The target was Stress-induced protein, or possibly one domain of it, with the sequence: MVGEQLETMDELLKLQAHLEKYQQIEMNEKDTCDKKELHFIRQEIYRTEVALKMLHEKFEEQTNSVIQSFATEKMISNLG

The starting binder was a nanobody, numbered sequentially along its chain: QVQLQESGGGLVQPGGSLRLSCAASGSIEHILFIGWYRQPPGKQREWVATIYGAGVQAYADSVKGRFAISRDNAKNTVYLQMNDLKPEDTAVYYCNAESRSSDSWGQGTQVTVSS

Computed backbone of the complex, before any changes:
């Protein structure tokens, strides 16, 4: 569980950096590149935004699972 | 470095199915995500689908519901199952892997949908 959570966090950080890179490219090139190249850049932004949303939801699920495991262990130790 | 090898392309009739494979080798332990892109004849390359390390799958609107991306970690291979193929799906399909340090592309595999 914790290992999976850390892997998801690593991927989120990479995707955020990827998003920021492509947003900067779009801003710098929106007036200078042809329509085909701009379409590809915008598609990369869209793909990355969708992935970030989905991975944030996955990270929240993983976090809740870790929290529930800890709460269960604390309850058990308090009975001892 | 990551090396990618695509396979599974071919000629198929409209409504048919194909499964593309992307076998990864080399420094694969640092791959963060693997995706498929395609380049139709005379057009720009466009994104198709991506699978992420957490198991999340994302698709372009034009293929959603018809294509499915999956991964076999034991074989270090990503698959693109393409169903209900249309002439518009005709393209060279490229596999792409992004790692922490590099960005790798395969050689491409031709998919032709024609009656």
């Amino acid at each position: 569980m914790v290992g999976e959570q850390l892997e998801t966090m690593d991927e989120l950080l990479k995707l955020q950096a990827h998003l920021e890179k492509y947003q900067q490219i779009e801003m710098n090139e929106k007036d200078t590149c042809d329509k085909k190249e701009l379409h590809f850049i915008r598609q990369e932004i869209y793909r990355t935004e969708v992935a970030l949303k989905m991975l944030h939801e996955k990270f929240e699920e993983q976090t809740n699972s870790v929290i529930q495991s800890f709460a269960t262990e604390k309850m058990i130790s308090n009975l001892g | 470095q990551v090396q990618l090898q695509e396979s599974g392309g071919g000629l198929v009739q409209p409504g048919g199915s194909l499964r593309l494979s992307c076998a990864a080798s080399g420094s694969i332990e640092h791959i963060l995500f693997i995706g498929w892109y395609r380049q139709p004849p005379g057009k720009q390359r466009e994104w198709v689908a991506t699978i992420y390390g957490a198991g999340v799958q994302a698709y372009a609107d034009s293929v959603k519901g018809r294509f499915a991306i999956s991964r076999d970690n034991a074989k270090n291979t990503v698959y693109l199952q393409m169903n209900d193929l249309k002439p518009e799906d005709t393209a060279v399909y490229y596999c792409n892997a992004e790692s922490r340090s590099s960005d790798s592309w395969g050689q491409g595999t031709q998919v032709t949908v024609s009656s």

All structures and outcomes reported here were computed, and none was tested experimentally.

The first mutant carried V56I, E98L and S101R, and its predicted grip on the target loosened relative to the starting design. Neither binder was placed on the target with confidence, so contacts could not explain the difference. The starting design remained the incumbent, the best design so far.

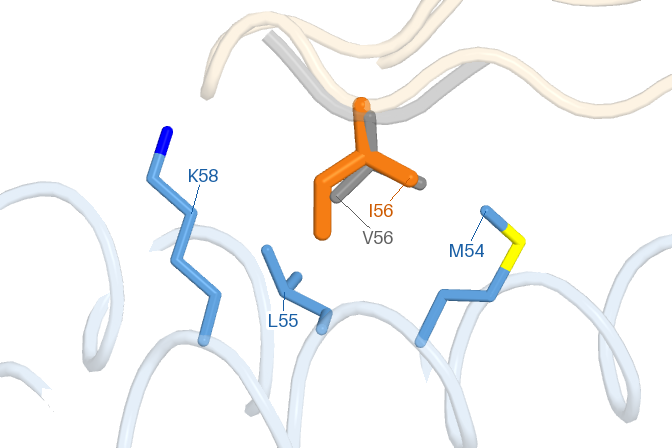
V56I near target Met54, Leu55 and Lys58, with the old side chain in gray, the new one in orange and target residues in blue. The close-ups each come from a single predicted structure, whose polar contacts are dashed; the text follows the consensus of the predictions, so the two can differ.

The mutant with A54H, V56I and E98H was expected to bind less avidly than the incumbent. These changes to the binder's CDR2 and CDR3 loops again gave no reliable binding geometry and were discarded.

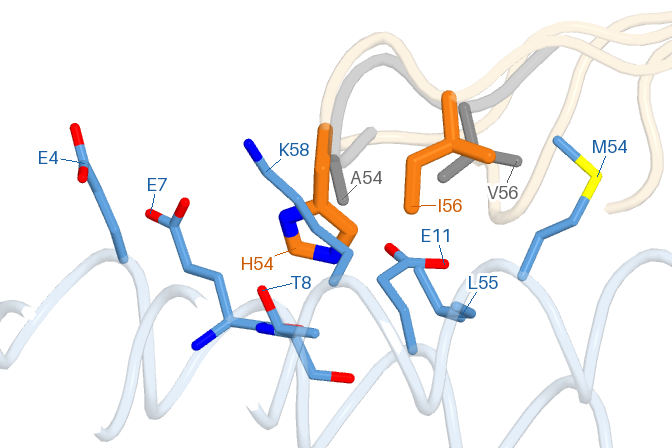
A54H and V56I with nearby target residues, including Glu7, Glu11, Met54 and Leu55.

T50Q, A54E and S99E together produced looser predicted binding than the incumbent. Two acidic side chains were added, but the binder's placement remained too uncertain to assign them a role.

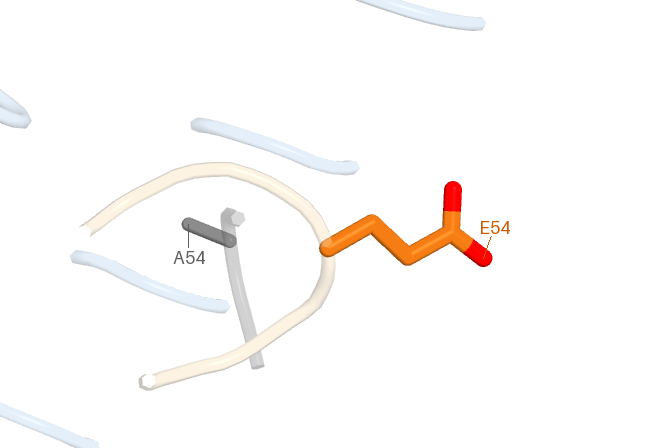
A54E, with the old binder laid onto the new pose and no target residue close enough to be drawn.

With Y52F, A54K and D103M, the predicted grip tightened greatly, and this mutant became the incumbent. A well-defined complex appeared on the target's helices. In CDR2, Phe52 packed against target Leu15, Ala51 and Leu55, while Lys54 formed a salt bridge with target Glu7. In CDR3, Met103 rested on target Phe40. Removing a hydroxyl and a carboxylate plausibly suited these nonpolar surfaces, and the lysine complemented an acidic one, although the three contributions could not be separated.

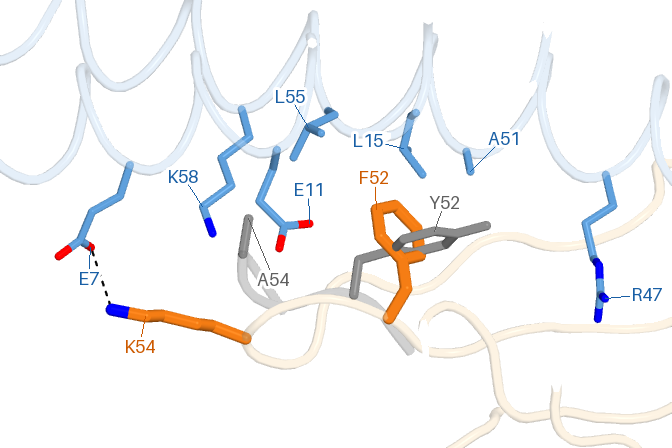
Y52F and A54K with target residues including Glu7, Leu15, Ala51 and Leu55.

The mutant with G55D, A58V and R100S was expected to bind less avidly than the incumbent and was dropped. Binder Val58 extended the alanine's contact with target Val50 to Ala51 and Met54, whereas Asp55, like the glycine, found no stable partner. Ser100 lost the arginine's backbone hydrogen bond to target Lys21. Despite some gains elsewhere, binder Leu32 left target Leu15 and His18, and binder Phe33 left target Thr48, suggesting that the added bulk had shifted CDR1.

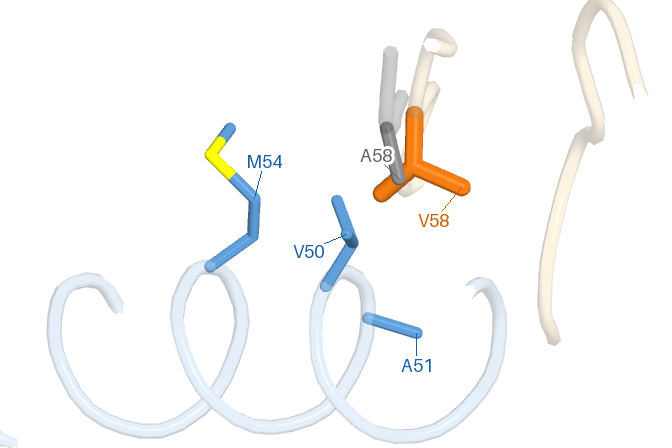
A58V beside target Val50, Ala51 and Met54.

G53R, Y59G and E98R produced much looser predicted binding than the incumbent, and the defined complex was lost. Binder Gly53 and Tyr59 had only grazed the target. Glu98, although close to the like-charged target Glu44, had formed a salt bridge with target Arg47 and hydrogen bonds with His18 and Tyr22. Reversing its charge beside Arg47 was a likely cause, though not an isolated one.

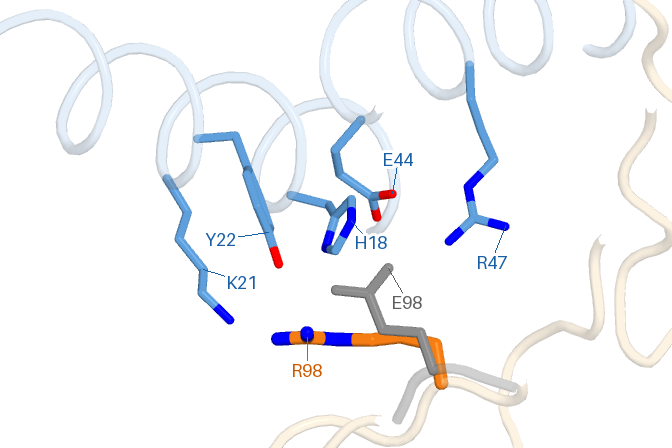
E98R near target His18, Tyr22, Glu44 and Arg47, with the mutant laid onto the earlier design's pose.

With F33Y, T50W and E98L, the predicted grip loosened sharply, and no dependable pose remained. All three original binder residues had contacted target Arg47: Phe33 by packing, Thr50 by packing and a hydrogen bond, and Glu98 by a salt bridge. Leucine could not pair with that charge, and tryptophan may have been too large for the threonine's place.

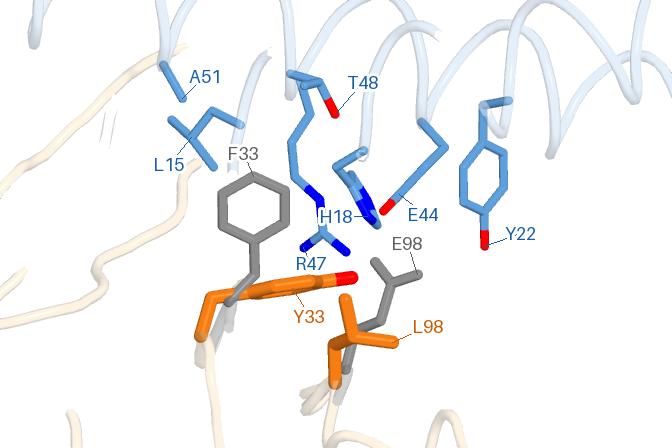
F33Y and E98L near target Leu15, His18, Arg47 and Thr48, with the mutant laid onto the earlier design's pose.

The mutant with L32H, K54N and V56W was expected to bind far less avidly than the incumbent and could not be placed reliably. Binder Leu32 had packed on target Leu15 and His18, Lys54 had paired with target Glu7, and Val56 had lain against target Met54 and Lys58. Added polarity at position 32, lost charge at 54 or bulk at 56 could each have contributed.

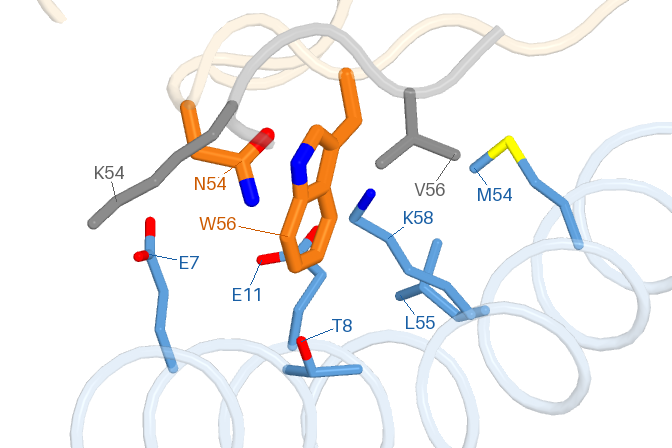
V56W and K54N with target residues including Glu7, Glu11, Met54 and Lys58.

T50S, F52V and R100S produced tighter predicted binding, and this mutant replaced the incumbent. Binder Ser50 kept the hydrogen bond to target Arg47 without the threonine's packing. Val52 retained target Leu15 and Ala51, while the contact with Leu55 passed to binder Val56, and binder Lys54 gained a backbone hydrogen bond to target Glu11. The smaller side chains may have let CDR2 settle closer. The gain came despite the loss of hydrogen bonds from binder position 100 to target Lys21 and from binder Glu98 to target His18.

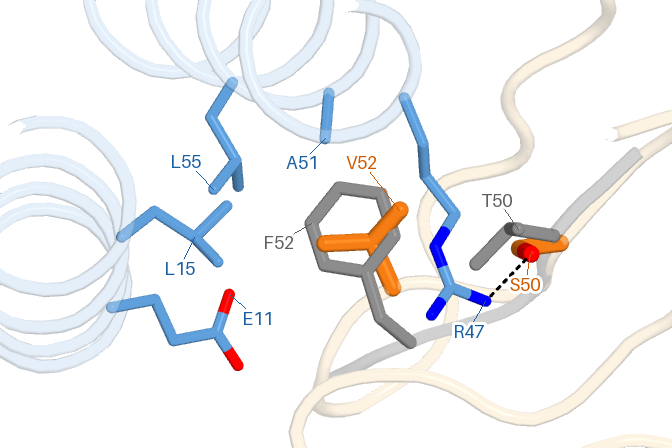
F52V and T50S with target Glu11, Leu15, Arg47, Ala51 and Leu55.

With F33Y, G53A and Y59I, the predicted grip became much looser than that of the new incumbent. Binder Tyr33 gained a hydrogen bond to target Thr48 and packing on His18, but lost Ala51. Ala53 pressed on target Glu11, which the glycine had only brushed, and binder Lys54 lost its backbone bond to that residue. Position 59 stayed peripheral. The added methyl may have disturbed CDR2, but the contacts did not clearly explain so large a decline.

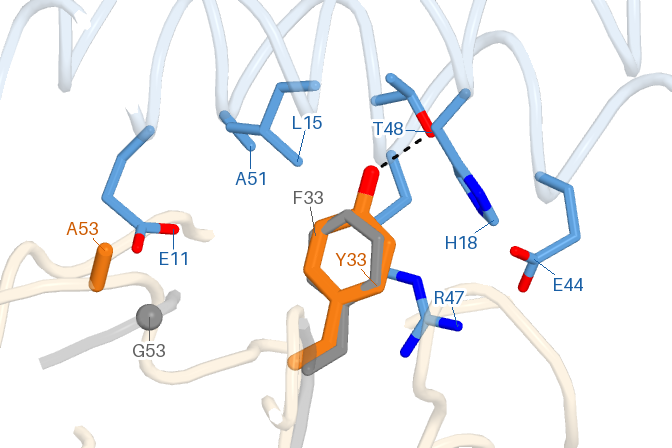
F33Y and G53A with target residues including Glu11, His18, Thr48 and Ala51.

The mutant with Q57W, A58Y and E98M was expected to bind far less avidly than the incumbent. Binder Trp57 remained marginal, while Tyr58 packed on target Arg47, Val50 and Ala51 and hydrogen-bonded to the Arg47 backbone. Met98 packed on target His18 but gave up the salt bridge to Arg47. In the binder framework, Trp47 lost target Val50 and Ala60 lost target Tyr46. The new contacts apparently did not compensate for these losses.

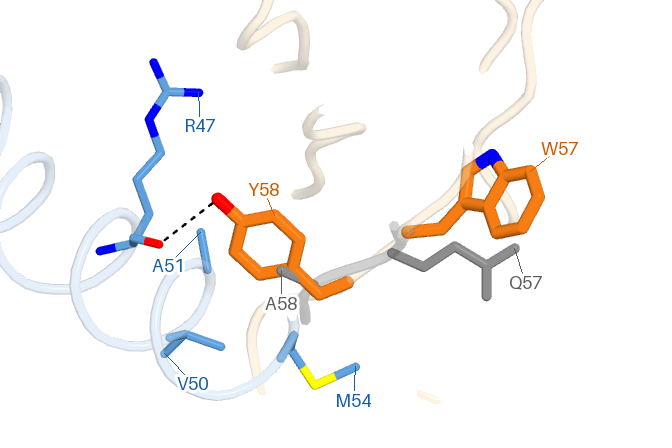
A58Y and Q57W with target Arg47, Val50, Ala51 and Met54.

F33Y, S50A and V56I produced looser predicted binding than the incumbent. Binder Tyr33 again gained a hydrogen bond to target Thr48 and lost Ala51. Ala50, lacking a hydroxyl, could not hydrogen-bond to target Arg47, and Ile56 merely reproduced the valine's contacts. Binder Lys64 also approached the like-charged target Lys53. The missing bond to Arg47 was one plausible source of the decline.

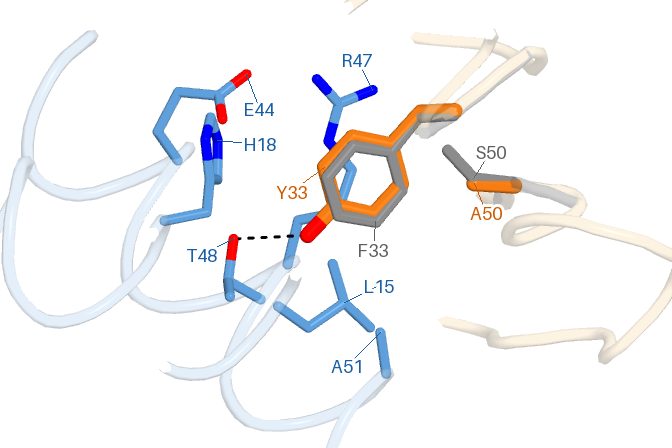
F33Y and S50A with target residues including Leu15, Arg47, Thr48 and Ala51.

With F33L, A58N and Y59R, the predicted grip loosened markedly. Binder Leu33 held target Leu15 and Arg47 but no longer reached Thr48 or Ala51. Asn58 placed a polar amide against the nonpolar target Val50 and Ala51, and Arg59 made no lasting contact. Binder Ser50 lost its bond to target Arg47, and binder Ala60 left target Tyr46. An underfilled site at position 33 and crowding at 58 may both have mattered.

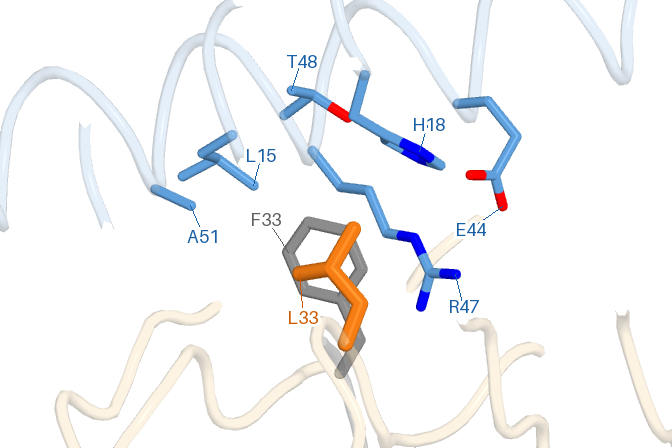
F33L with target residues including Leu15, Arg47, Thr48 and Ala51.

The mutant with S50T, V56I and E98R was expected to bind far less avidly than the incumbent and had no well-defined pose. Binder Thr50 and Ile56 were conservative changes, each previously seen in a defined complex. Suspicion therefore fell mainly on Arg98, which replaced the salt bridge to target Arg47 with a potential repulsion.

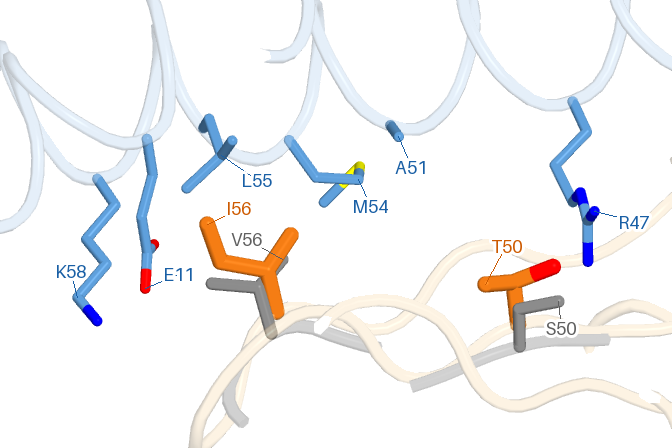
V56I and S50T near target Arg47, Met54, Leu55 and Lys58, with the mutant laid onto the earlier design's pose.

F33W, V52L and K54G produced predicted binding roughly equivalent to that of the incumbent, which was retained. Binder Trp33 kept all the phenylalanine's partners and added target His18. Leu52 kept target Leu15 and exchanged Ala51 for Glu11 and Leu55. Gly54 lost the salt bridge to target Glu7 but made backbone hydrogen bonds to Glu11 and Lys58. Gains and losses may have balanced, and the salt bridge appeared dispensable in this combination.

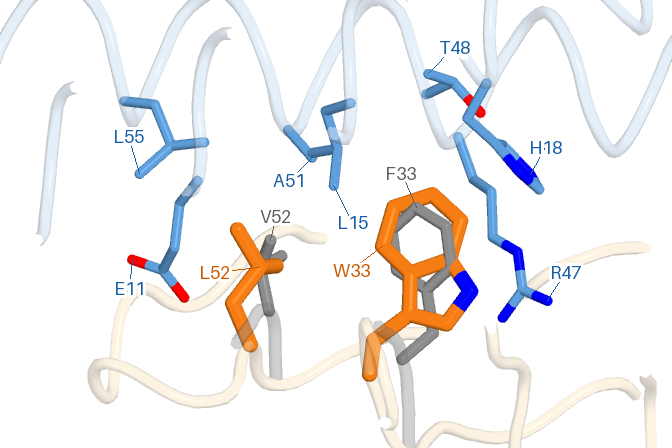
F33W and V52L with target residues including Glu11, Leu15, His18 and Leu55.

With F33M, S50Y and S100K, the predicted grip became far looser than the incumbent's. Binder Met33 contacted target Leu15 and His18 but lost Arg47, Thr48 and Ala51. Tyr50 packed on target Arg47 and Ala51 and hydrogen-bonded to the Arg47 backbone, while Lys100 restored a backbone bond to target Lys21. Binder Ala60 and Asp61 both lost target Tyr46, suggesting that the bulky tyrosine at position 50 had pushed the framework away.

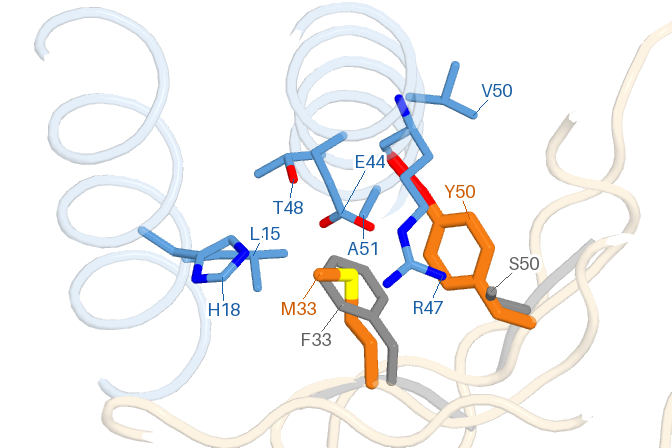
F33M and S50Y with target residues including Leu15, His18, Arg47 and Ala51.

The best design overall was thus the mutant from the ninth trial. It differed from the start by T50S, Y52V, A54K, R100S and D103M and was predicted to bind far more tightly, through a confidently modelled interface.

Its sequence was: QVQLQESGGGLVQPGGSLRLSCAASGSIEHILFIGWYRQPPGKQREWVASIVGKGVQAYADSVKGRFAISRDNAKNTVYLQMNDLKPEDTAVYYCNAESSSSMSWGQGTQVTVSS

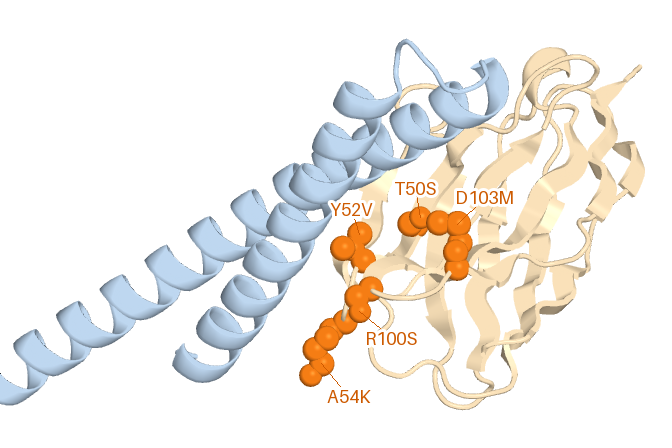
The whole final complex, with the target in pale blue, the binder in pale orange and side chains that differ from the start as orange spheres.

Because substitutions were always made in groups, preferences at single positions remained inferences. The predictions favored a binder organized around target Arg47, with glutamate at binder position 98 for the salt bridge, a small hydroxyl side chain at 50, and a further hydrogen bond from Asn96. Position 33 suited a large aromatic residue, phenylalanine or possibly tryptophan, spanning target Leu15, Arg47, Thr48 and Ala51.

Nonpolar side chains were favored at binder position 52 against target Leu15 and Ala51, at 56 against target Met54 and Leu55, and at 103 against target Phe40. Lysine at 54 complemented target Glu7, although glycine was tolerated in one combination. The framework also carried the interface: binder Tyr37 and Trp105 packed on target Phe40, binder Trp47 on target Tyr46, Arg47 and Val50, and binder Ala60 and Asp61 met target Tyr46.

The predictions disfavored combinations that removed or reversed the charge at binder position 98, placed tyrosine, leucine or methionine at 33, put a bulky residue or alanine at 50, or enlarged Gly53 or Ala58. Overall, they favored a compact CDR2 and intact contacts around target Arg47 over new contacts gained through added bulk in that loop.